A methionine on a helix of HycI, a hydrogenase maturation peptidase from a Candidatus Bathyarchaeota archaeon, offers a binder a flexible, oily side chain to grip. It belongs to a hydrophobic patch edged with glutamates, the site this nanobody is designed to cover.

Target: MVPNNSIAKQLKDWFSDAKKVVIAGIGNEIRRDDFVGVKIVRELAKKLESEDILLIECETVPESYVGQIAKFNPSHVLLIDAGMLGLDPGQAKLVDVKQLAMYPAISTHALPLRIFCELVEEMTKAKIALLAIQPKNVDFGEGLSPELEKTANQITRILLGILAGK

Starting nanobody: QVQLVESGGGLVQAGGSLRLSCAASGIHGRVFFLGWYRQAPGKERELVAGIFAADGTEYYADSVKGRFTISRDNAKNTVYLQMNSLKPEDTAVYYCAAHIIDGSLGRYWGQGTQVTVSS

Here is the predicted structure of the unmutated complex.
Amino acid sequence: MVPNNSIAKQLKDWFSDAKKVVIAGIGNEIRRDDFVGVKIVRELAKKLESEDILLIECETVPESYVGQIAKFNPSHVLLIDAGMLGLDPGQAKLVDVKQLAMYPAISTHALPLRIFCELVEEMTKAKIALLAIQPKNVDFGEGLSPELEKTANQITRILLGILAGK
Amino acid sequence: QVQLVESGGGLVQAGGSLRLSCAASGIHGRVFFLGWYRQAPGKERELVAGIFAADGTEYYADSVKGRFTISRDNAKNTVYLQMNSLKPEDTAVYYCAAHIIDGSLGRYWGQGTQVTVSS
Repeated sequence: MVPNNSIAKQLKDWFSDAKKVVIAGIGNEIRRDDFVGVKIVRELAKKLESEDILLIECETVPESYVGQIAKFNPSHVLLIDAGMLGLDPGQAKLVDVKQLAMYPAISTHALPLRIFCELVEEMTKAKIALLAIQPKNVDFGEGLSPELEKTANQITRILLGILAGK
Repeated sequence: QVQLVESGGGLVQAGGSLRLSCAASGIHGRVFFLGWYRQAPGKERELVAGIFAADGTEYYADSVKGRFTISRDNAKNTVYLQMNSLKPEDTAVYYCAAHIIDGSLGRYWGQGTQVTVSS
């Protein structure tokens, strides 16, 4: 928990004025740690149900869900994806969409995310952020590395704590 | 080489109607979103209306809801914007845009068609 204490505060602060929330998980289940975003959303869906929360397992095509998101009309959209941050495996960073230019190769799915963010910003007044998690292994295969499994569990618990009161 | 060609712009009195057309050609991938944008003098380009290819969901900006209708002709790769009850504030260059997946994702723009609404 300690290595991600600042991420817990950042997420809590970012969601502090949230009304309707989208959590969108991005990643490829057959590319090891690249699955972490989808894994987190899948785990959240087991324990959250609310008319004010939309949980989407986007896999590798987040742009295909923009219509659904616009119809939901959220105040906040959090994208969760593996990101090449130059950090130790399992470390996470919350990046506001306005700051994505500082991280031009941040997502392993950068092009779909760019299109997604452009359209969502054009269609809603939602704040958009990327929760990027540094992967260890994105080779062909299933299963998260131990570091990413730990981070996935921690982020899931943080988000449950923030969103269950909604 | 994707080409988008707008037509149907012009000069019209307030309260009038125009129908814009956007003919798409050279598409070698999957269209996932077709949209109409506009840019008034001194303002940023804004999305006015759009259609998502996957489920047909339509989007309208608040400023045009109830007055504008987007539609498409499935056979001709053509999208239309029916603009009713036009106001001087609708004066802008109107652009057609297509978001296309063809190995990579891209957004393609037409050259624009001028709509001028006089009071």

Numbering runs sequentially along each chain, not by an antibody scheme. Every structure and outcome here is computed, and none comes from an experiment.

In the starting model, the nanobody's F33, L47, F52 and Y59 surround that methionine, the target's M123. Binder residues F32, H99 and L105 cover the stretch around the target's E63, I115 and L119, while Y37 and R107 make polar contacts with its E122. Substitutions are always in the nanobody, and each variant is compared with the working design, the best so far.

## Variant 1: F32R+Y59F

F32R+Y59F scores far below the starting design in the prediction. F32, in CDR1, lay against the target's E63 and L119, and Y59, in CDR2, against M123. Arginine could in principle pair with E63, but the model finds no reliable pose, so the new contacts are unknown.

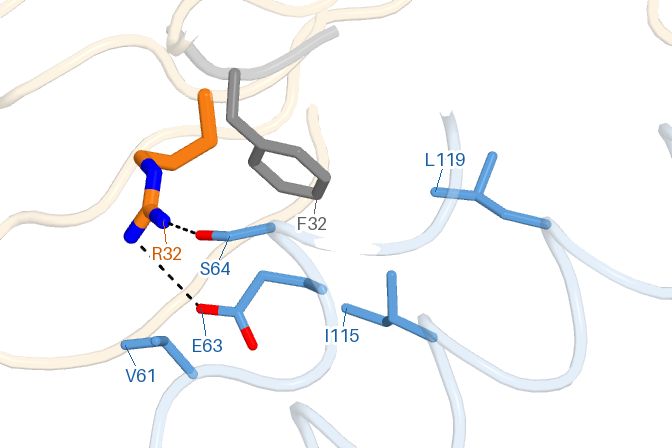
F32R near the target's E63, I115 and L119, with the old side chain gray, the new one orange and target residues blue. The close-ups each come from a single predicted structure, whose polar contacts are dashed; the description keeps to bonds found in a majority of the models.

## Variant 2: F32Y+F52Y

With F32Y+F52Y, the modelled interaction gets much weaker, and the nanobody's placement is uncertain. Each ring gains a hydroxyl. F52, in CDR2, sat against the target's V66, G67 and M123, a largely nonpolar spot that may be costly for a polar group.

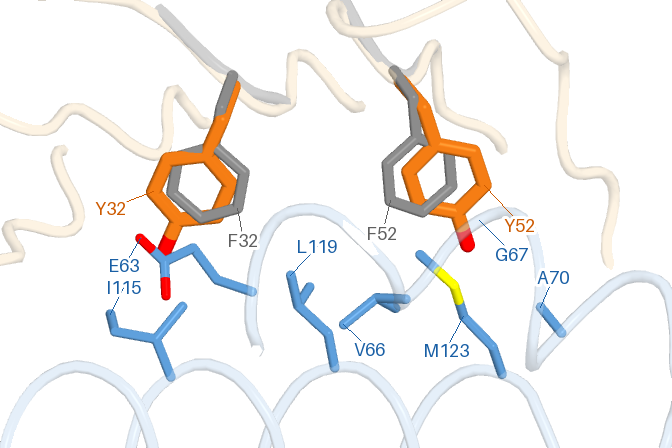
F32Y and F52Y, laid onto the earlier pose, near the target's E63, V66, L119 and M123.

## Variant 3: Y59P+L105M

Y59P+L105M comes out far behind in the prediction, with no dependable pose. Proline removes a ring from the target's M123 and may disturb the binder's strand. In CDR3, methionine replaces a leucine that touched the target's E63, L111 and I115.

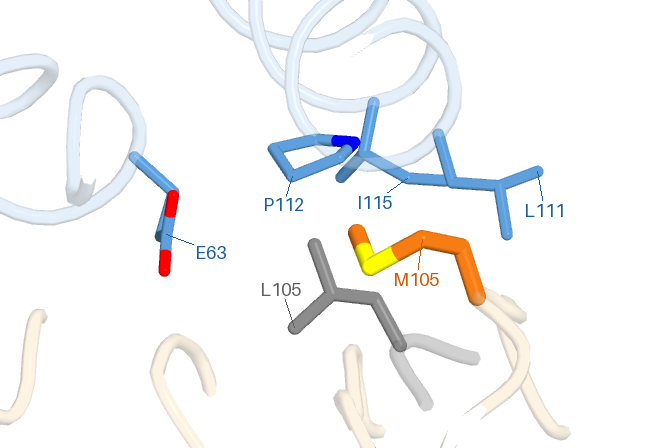
L105M beside the target's E63, L111, P112 and I115.

## Variant 4: F33N+I101H

The predicted interaction weakens sharply with F33N+I101H, and no clear binding position emerges. F33, in CDR1, spanned the target's L119 and M123, whereas I101, in CDR3, only grazed E63. A small polar asparagine seems a poor substitute on two oily residues, though histidine may contribute too.

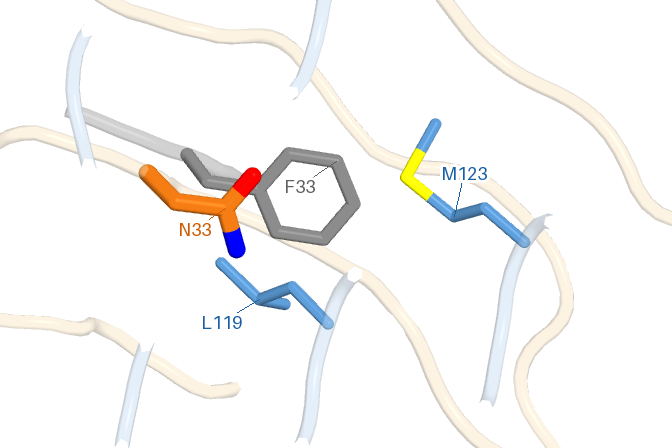
F33N next to the target's L119 and M123.

## Variant 5: F32N+Y59A

F32N+Y59A also lands far below the working design in the model. It removes rings from both the target's E63/L119 surface and M123. The pose is too uncertain to read, but lost packing is a plausible cause.

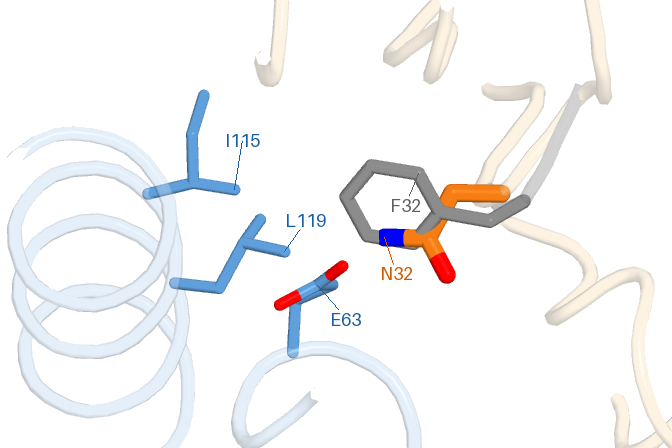
F32N, laid onto the earlier pose, near the target's E63, I115 and L119.

## Variant 6: F52L+Y59S

F52L+Y59S weakens the modelled interaction. L52 still reaches the target's V66 and M123 but not G67, and S59 still touches M123. Elsewhere, the binder's L47 leaves M123 and its R107 loses the salt bridge to E122, while its D62 gains one to the target's K125. Smaller side chains apparently enclose the methionine less well.

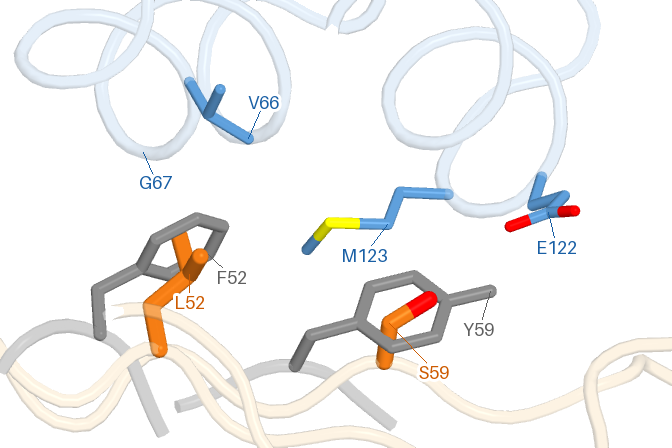
F52L and Y59S by the target's V66, G67, E122 and M123.

## Variant 7: F32N+H99F

F32N+H99F comes out behind in the prediction. In CDR3, F99 rests on the target's I115 and L119, just as histidine did. N32 only brushes E63 and L119, making the missing ring at 32 the likelier cause.

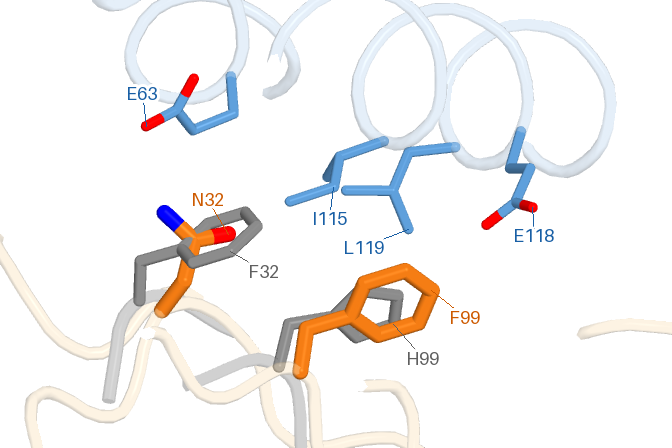
F32N and H99F facing the target's E63, I115, E118 and L119.

## Variant 8: F33S+F52V

The modelled interaction is far weaker with F33S+F52V, and the docking becomes unreliable. Both phenylalanines pressed on the target's M123. Serine and valine are probably too short to fill that space.

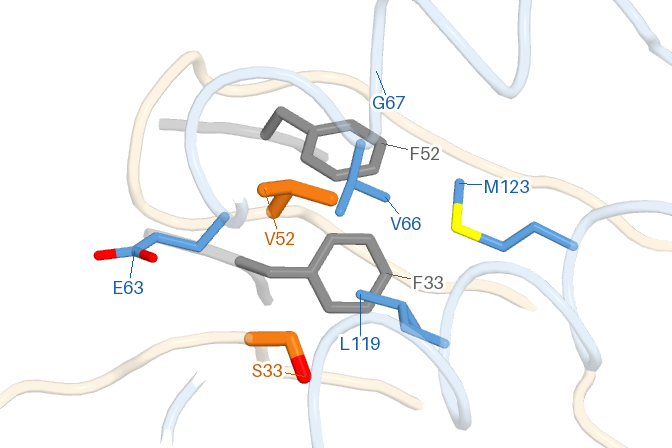
F33S and F52V near the target's V66, L119 and M123.

## Variant 9: L105P+G106E

L105P+G106E scores above the working design in the prediction and takes its place. Where leucine touched the target's E63, L111 and I115, P105 sits against P112 and I115. Position 106 has no lasting target contact before or after. Replacing flexible glycine and adding proline may steady CDR3, but their contributions cannot be separated.

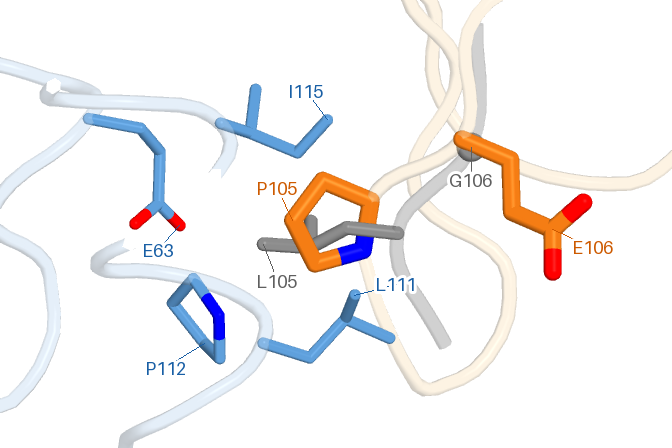
L105P and G106E with the target's E63, L111, P112 and I115.

## Variant 10: F32Y+A54G

With F32Y+A54G, the modelled interaction gets weaker. In the working design, F32 touches the target's E63, I115 and L119, but Y32 keeps only E63. Position 54, in CDR2, stays clear of the target, so glycine would have to act indirectly, perhaps by loosening the loop.

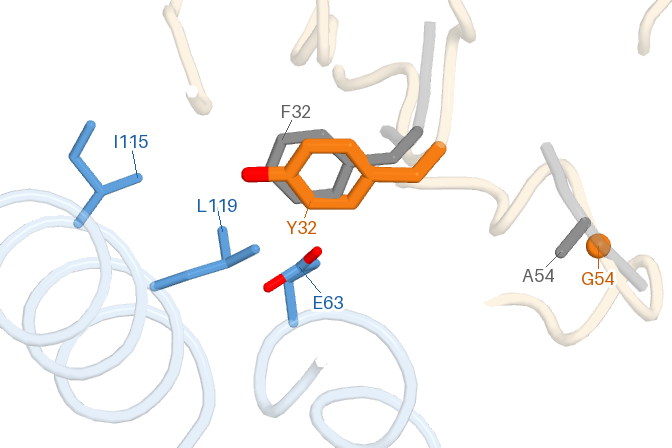
F32Y and A54G near the target's E63, I115 and L119.

## Variant 11: F32Y+A53I

F32Y+A53I falls far behind in the prediction. Y32 again touches only the target's E63, and neither alanine nor isoleucine at 53 holds a target contact. The contacts don't explain the larger drop, though bulky isoleucine might distort CDR2.

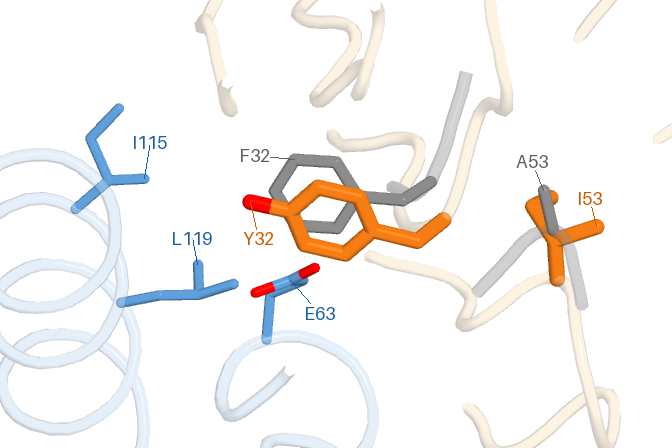
F32Y and A53I near the target's E63, I115 and L119.

## Variant 12: F32Y+D55T

F32Y+D55T strengthens the modelled interaction and becomes the working design. The pose shifts, and Y32 now hydrogen-bonds to the target's E63 while packing against E63, P112 and I115. T55, in CDR2, skims V61, E63 and S64, where aspartate made no steady contact.

The binder's F52 trades the target's G67 for E63 and L119, and T57 reaches E63. Meanwhile, L47 lets go of E122 and I101 of E63. Removing a negative charge near E63 may permit this fit. Since F32Y came out behind with other partners, its value seems to depend on context.

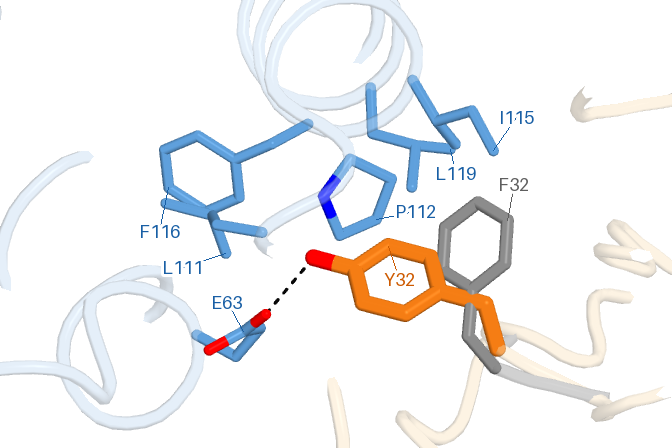
F32Y near the target's E63, P112, I115 and L119, with the old binder laid onto the new pose.

## Variant 13: E58I+S104G

E58I+S104G leaves the prediction about level, and is not kept. Neither position, in CDR2 and CDR3 respectively, engages the target before or after. The binder's E106 gains a salt bridge to the target's R114 but also approaches the like-charged E118, and P105 slips off I115. These effects may cancel.

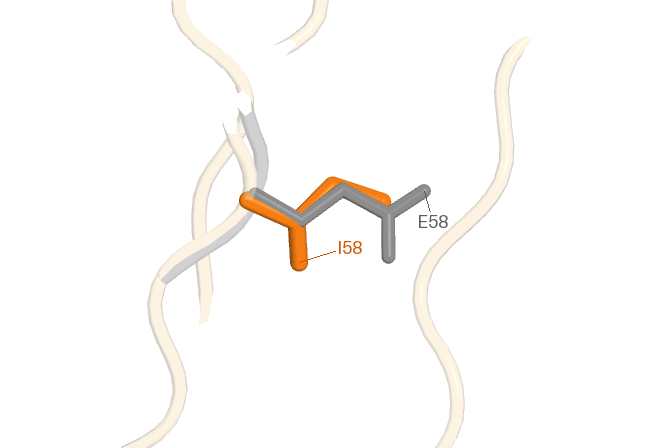
E58I, with no target residue close enough to be drawn.

## Variant 14: F33L+F52Y

F33L+F52Y scores far below the working design, and the model cannot settle on a pose. Leucine keeps 33 hydrophobic but removes its flat face from the target's L119 and M123. Tyrosine adds a hydroxyl where F52 fitted among E63, V66, L119 and M123. Either could be responsible.

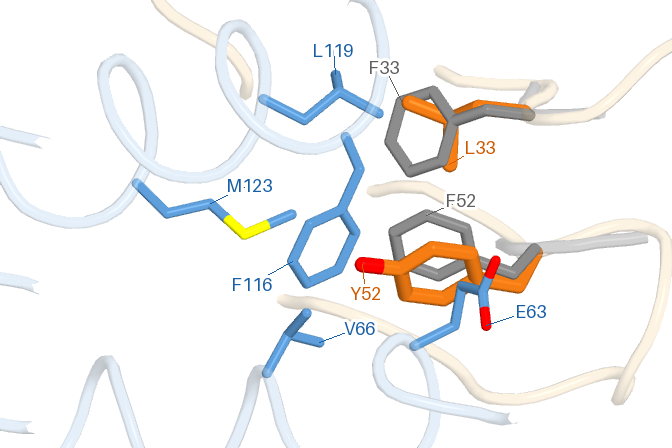
F33L and F52Y, laid onto the earlier pose, near the target's V66, L119 and M123.

## Variant 15: Y32W+Y59L

Y32W+Y59L makes the modelled interaction much weaker. W32 lies on the target's L111, P112 and I115, giving up the hydrogen bond to E63. L59 touches V66 as well as M123, but the binder's F33 and F52 both lose M123, and H99 loses L119. The new side chains appear to unseat the central packing.

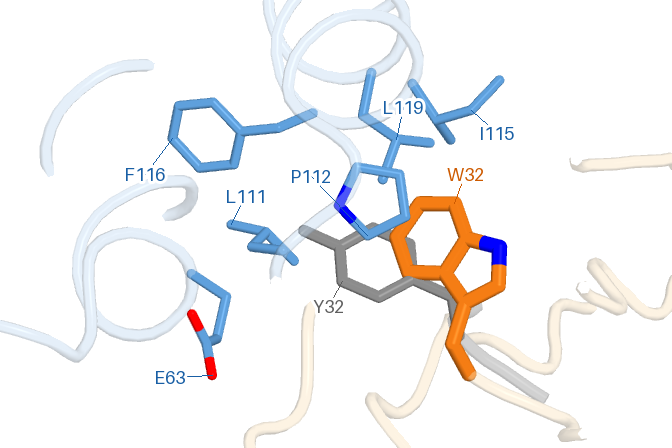
Y32W among the target's E63, L111, P112 and I115.

## Variant 16: L34M+H99Y

L34M+H99Y roughly ties in the prediction, so the working design stays. Y99 preserves histidine's packing on the target's I115 and L119 and adds a hydrogen bond to E118. Position 34, in CDR1, remains off the interface, but its neighbor F33 loses M123, possibly offsetting the new bond.

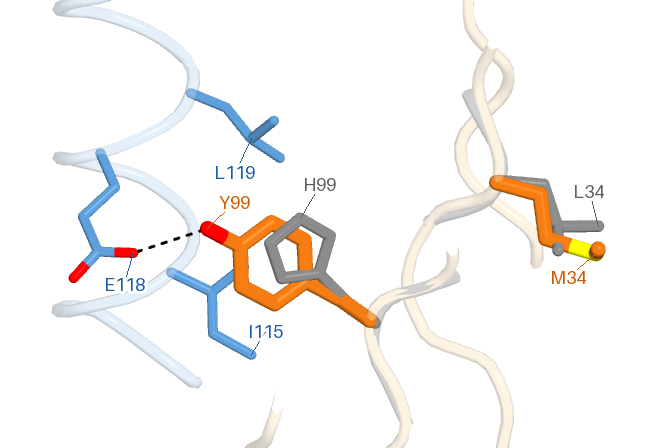
L34M and H99Y with the target's I115, E118 and L119.

## Variant 17: F33M+Y59H

F33M+Y59H comes out far behind in the model. M33 still touches the target's L119 and M123, and H59 still touches M123. However, the binder's Y32 loses its E63 hydrogen bond and P112 contact, and F52 leaves E63, while P105 picks up L111. Keeping the same neighbors may not be enough when side-chain shape changes.

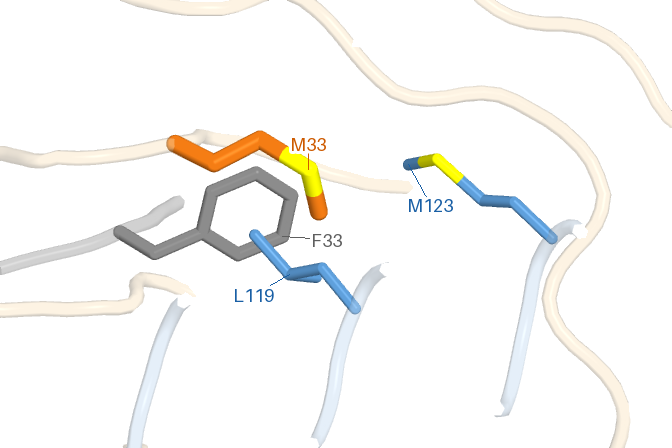
F33M against the target's L119 and M123.

## The resulting design

The best design is variant 12, carrying F32Y+D55T+L105P+G106E. It scores far above the start in the prediction, with a confidently modelled interface.

Final nanobody: QVQLVESGGGLVQAGGSLRLSCAASGIHGRVYFLGWYRQAPGKERELVAGIFAATGTEYYADSVKGRFTISRDNAKNTVYLQMNSLKPEDTAVYYCAAHIIDGSPERYWGQGTQVTVSS

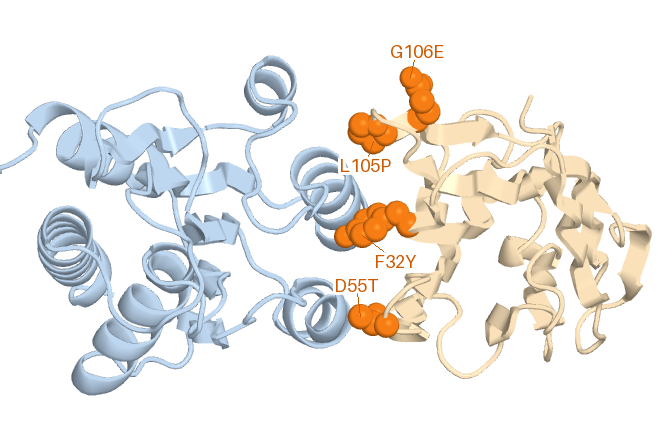
The final complex, with the target pale blue, the binder pale orange and side chains that differ from the start as orange spheres.

## What this target wants

The predictions favor an aromatic enclosure for the target's M123: F33, F52 and Y59, supported by L47, with both phenylalanines also covering L119. Every variant that altered one of these three rings came out behind, even with conservative replacements, though each carried two substitutions.

At the target's E63, the models favor Y32 together with uncharged T55, giving a hydrogen bond and packing on P112 and I115. The binder's I101 and P105 help cover that surface, with P105 introduced alongside E106. Position 99 accommodates histidine or tyrosine over I115 and L119. At the edge, the target's E122 takes a hydrogen bond from Y37 and a salt bridge from R107.

The predictions argue against shrinking the central rings or adding a hydroxyl at 52. Variants with arginine, asparagine or tryptophan at 32 also fared poorly. Extra polar contacts brought no predicted gain when hydrophobic packing was lost along with them.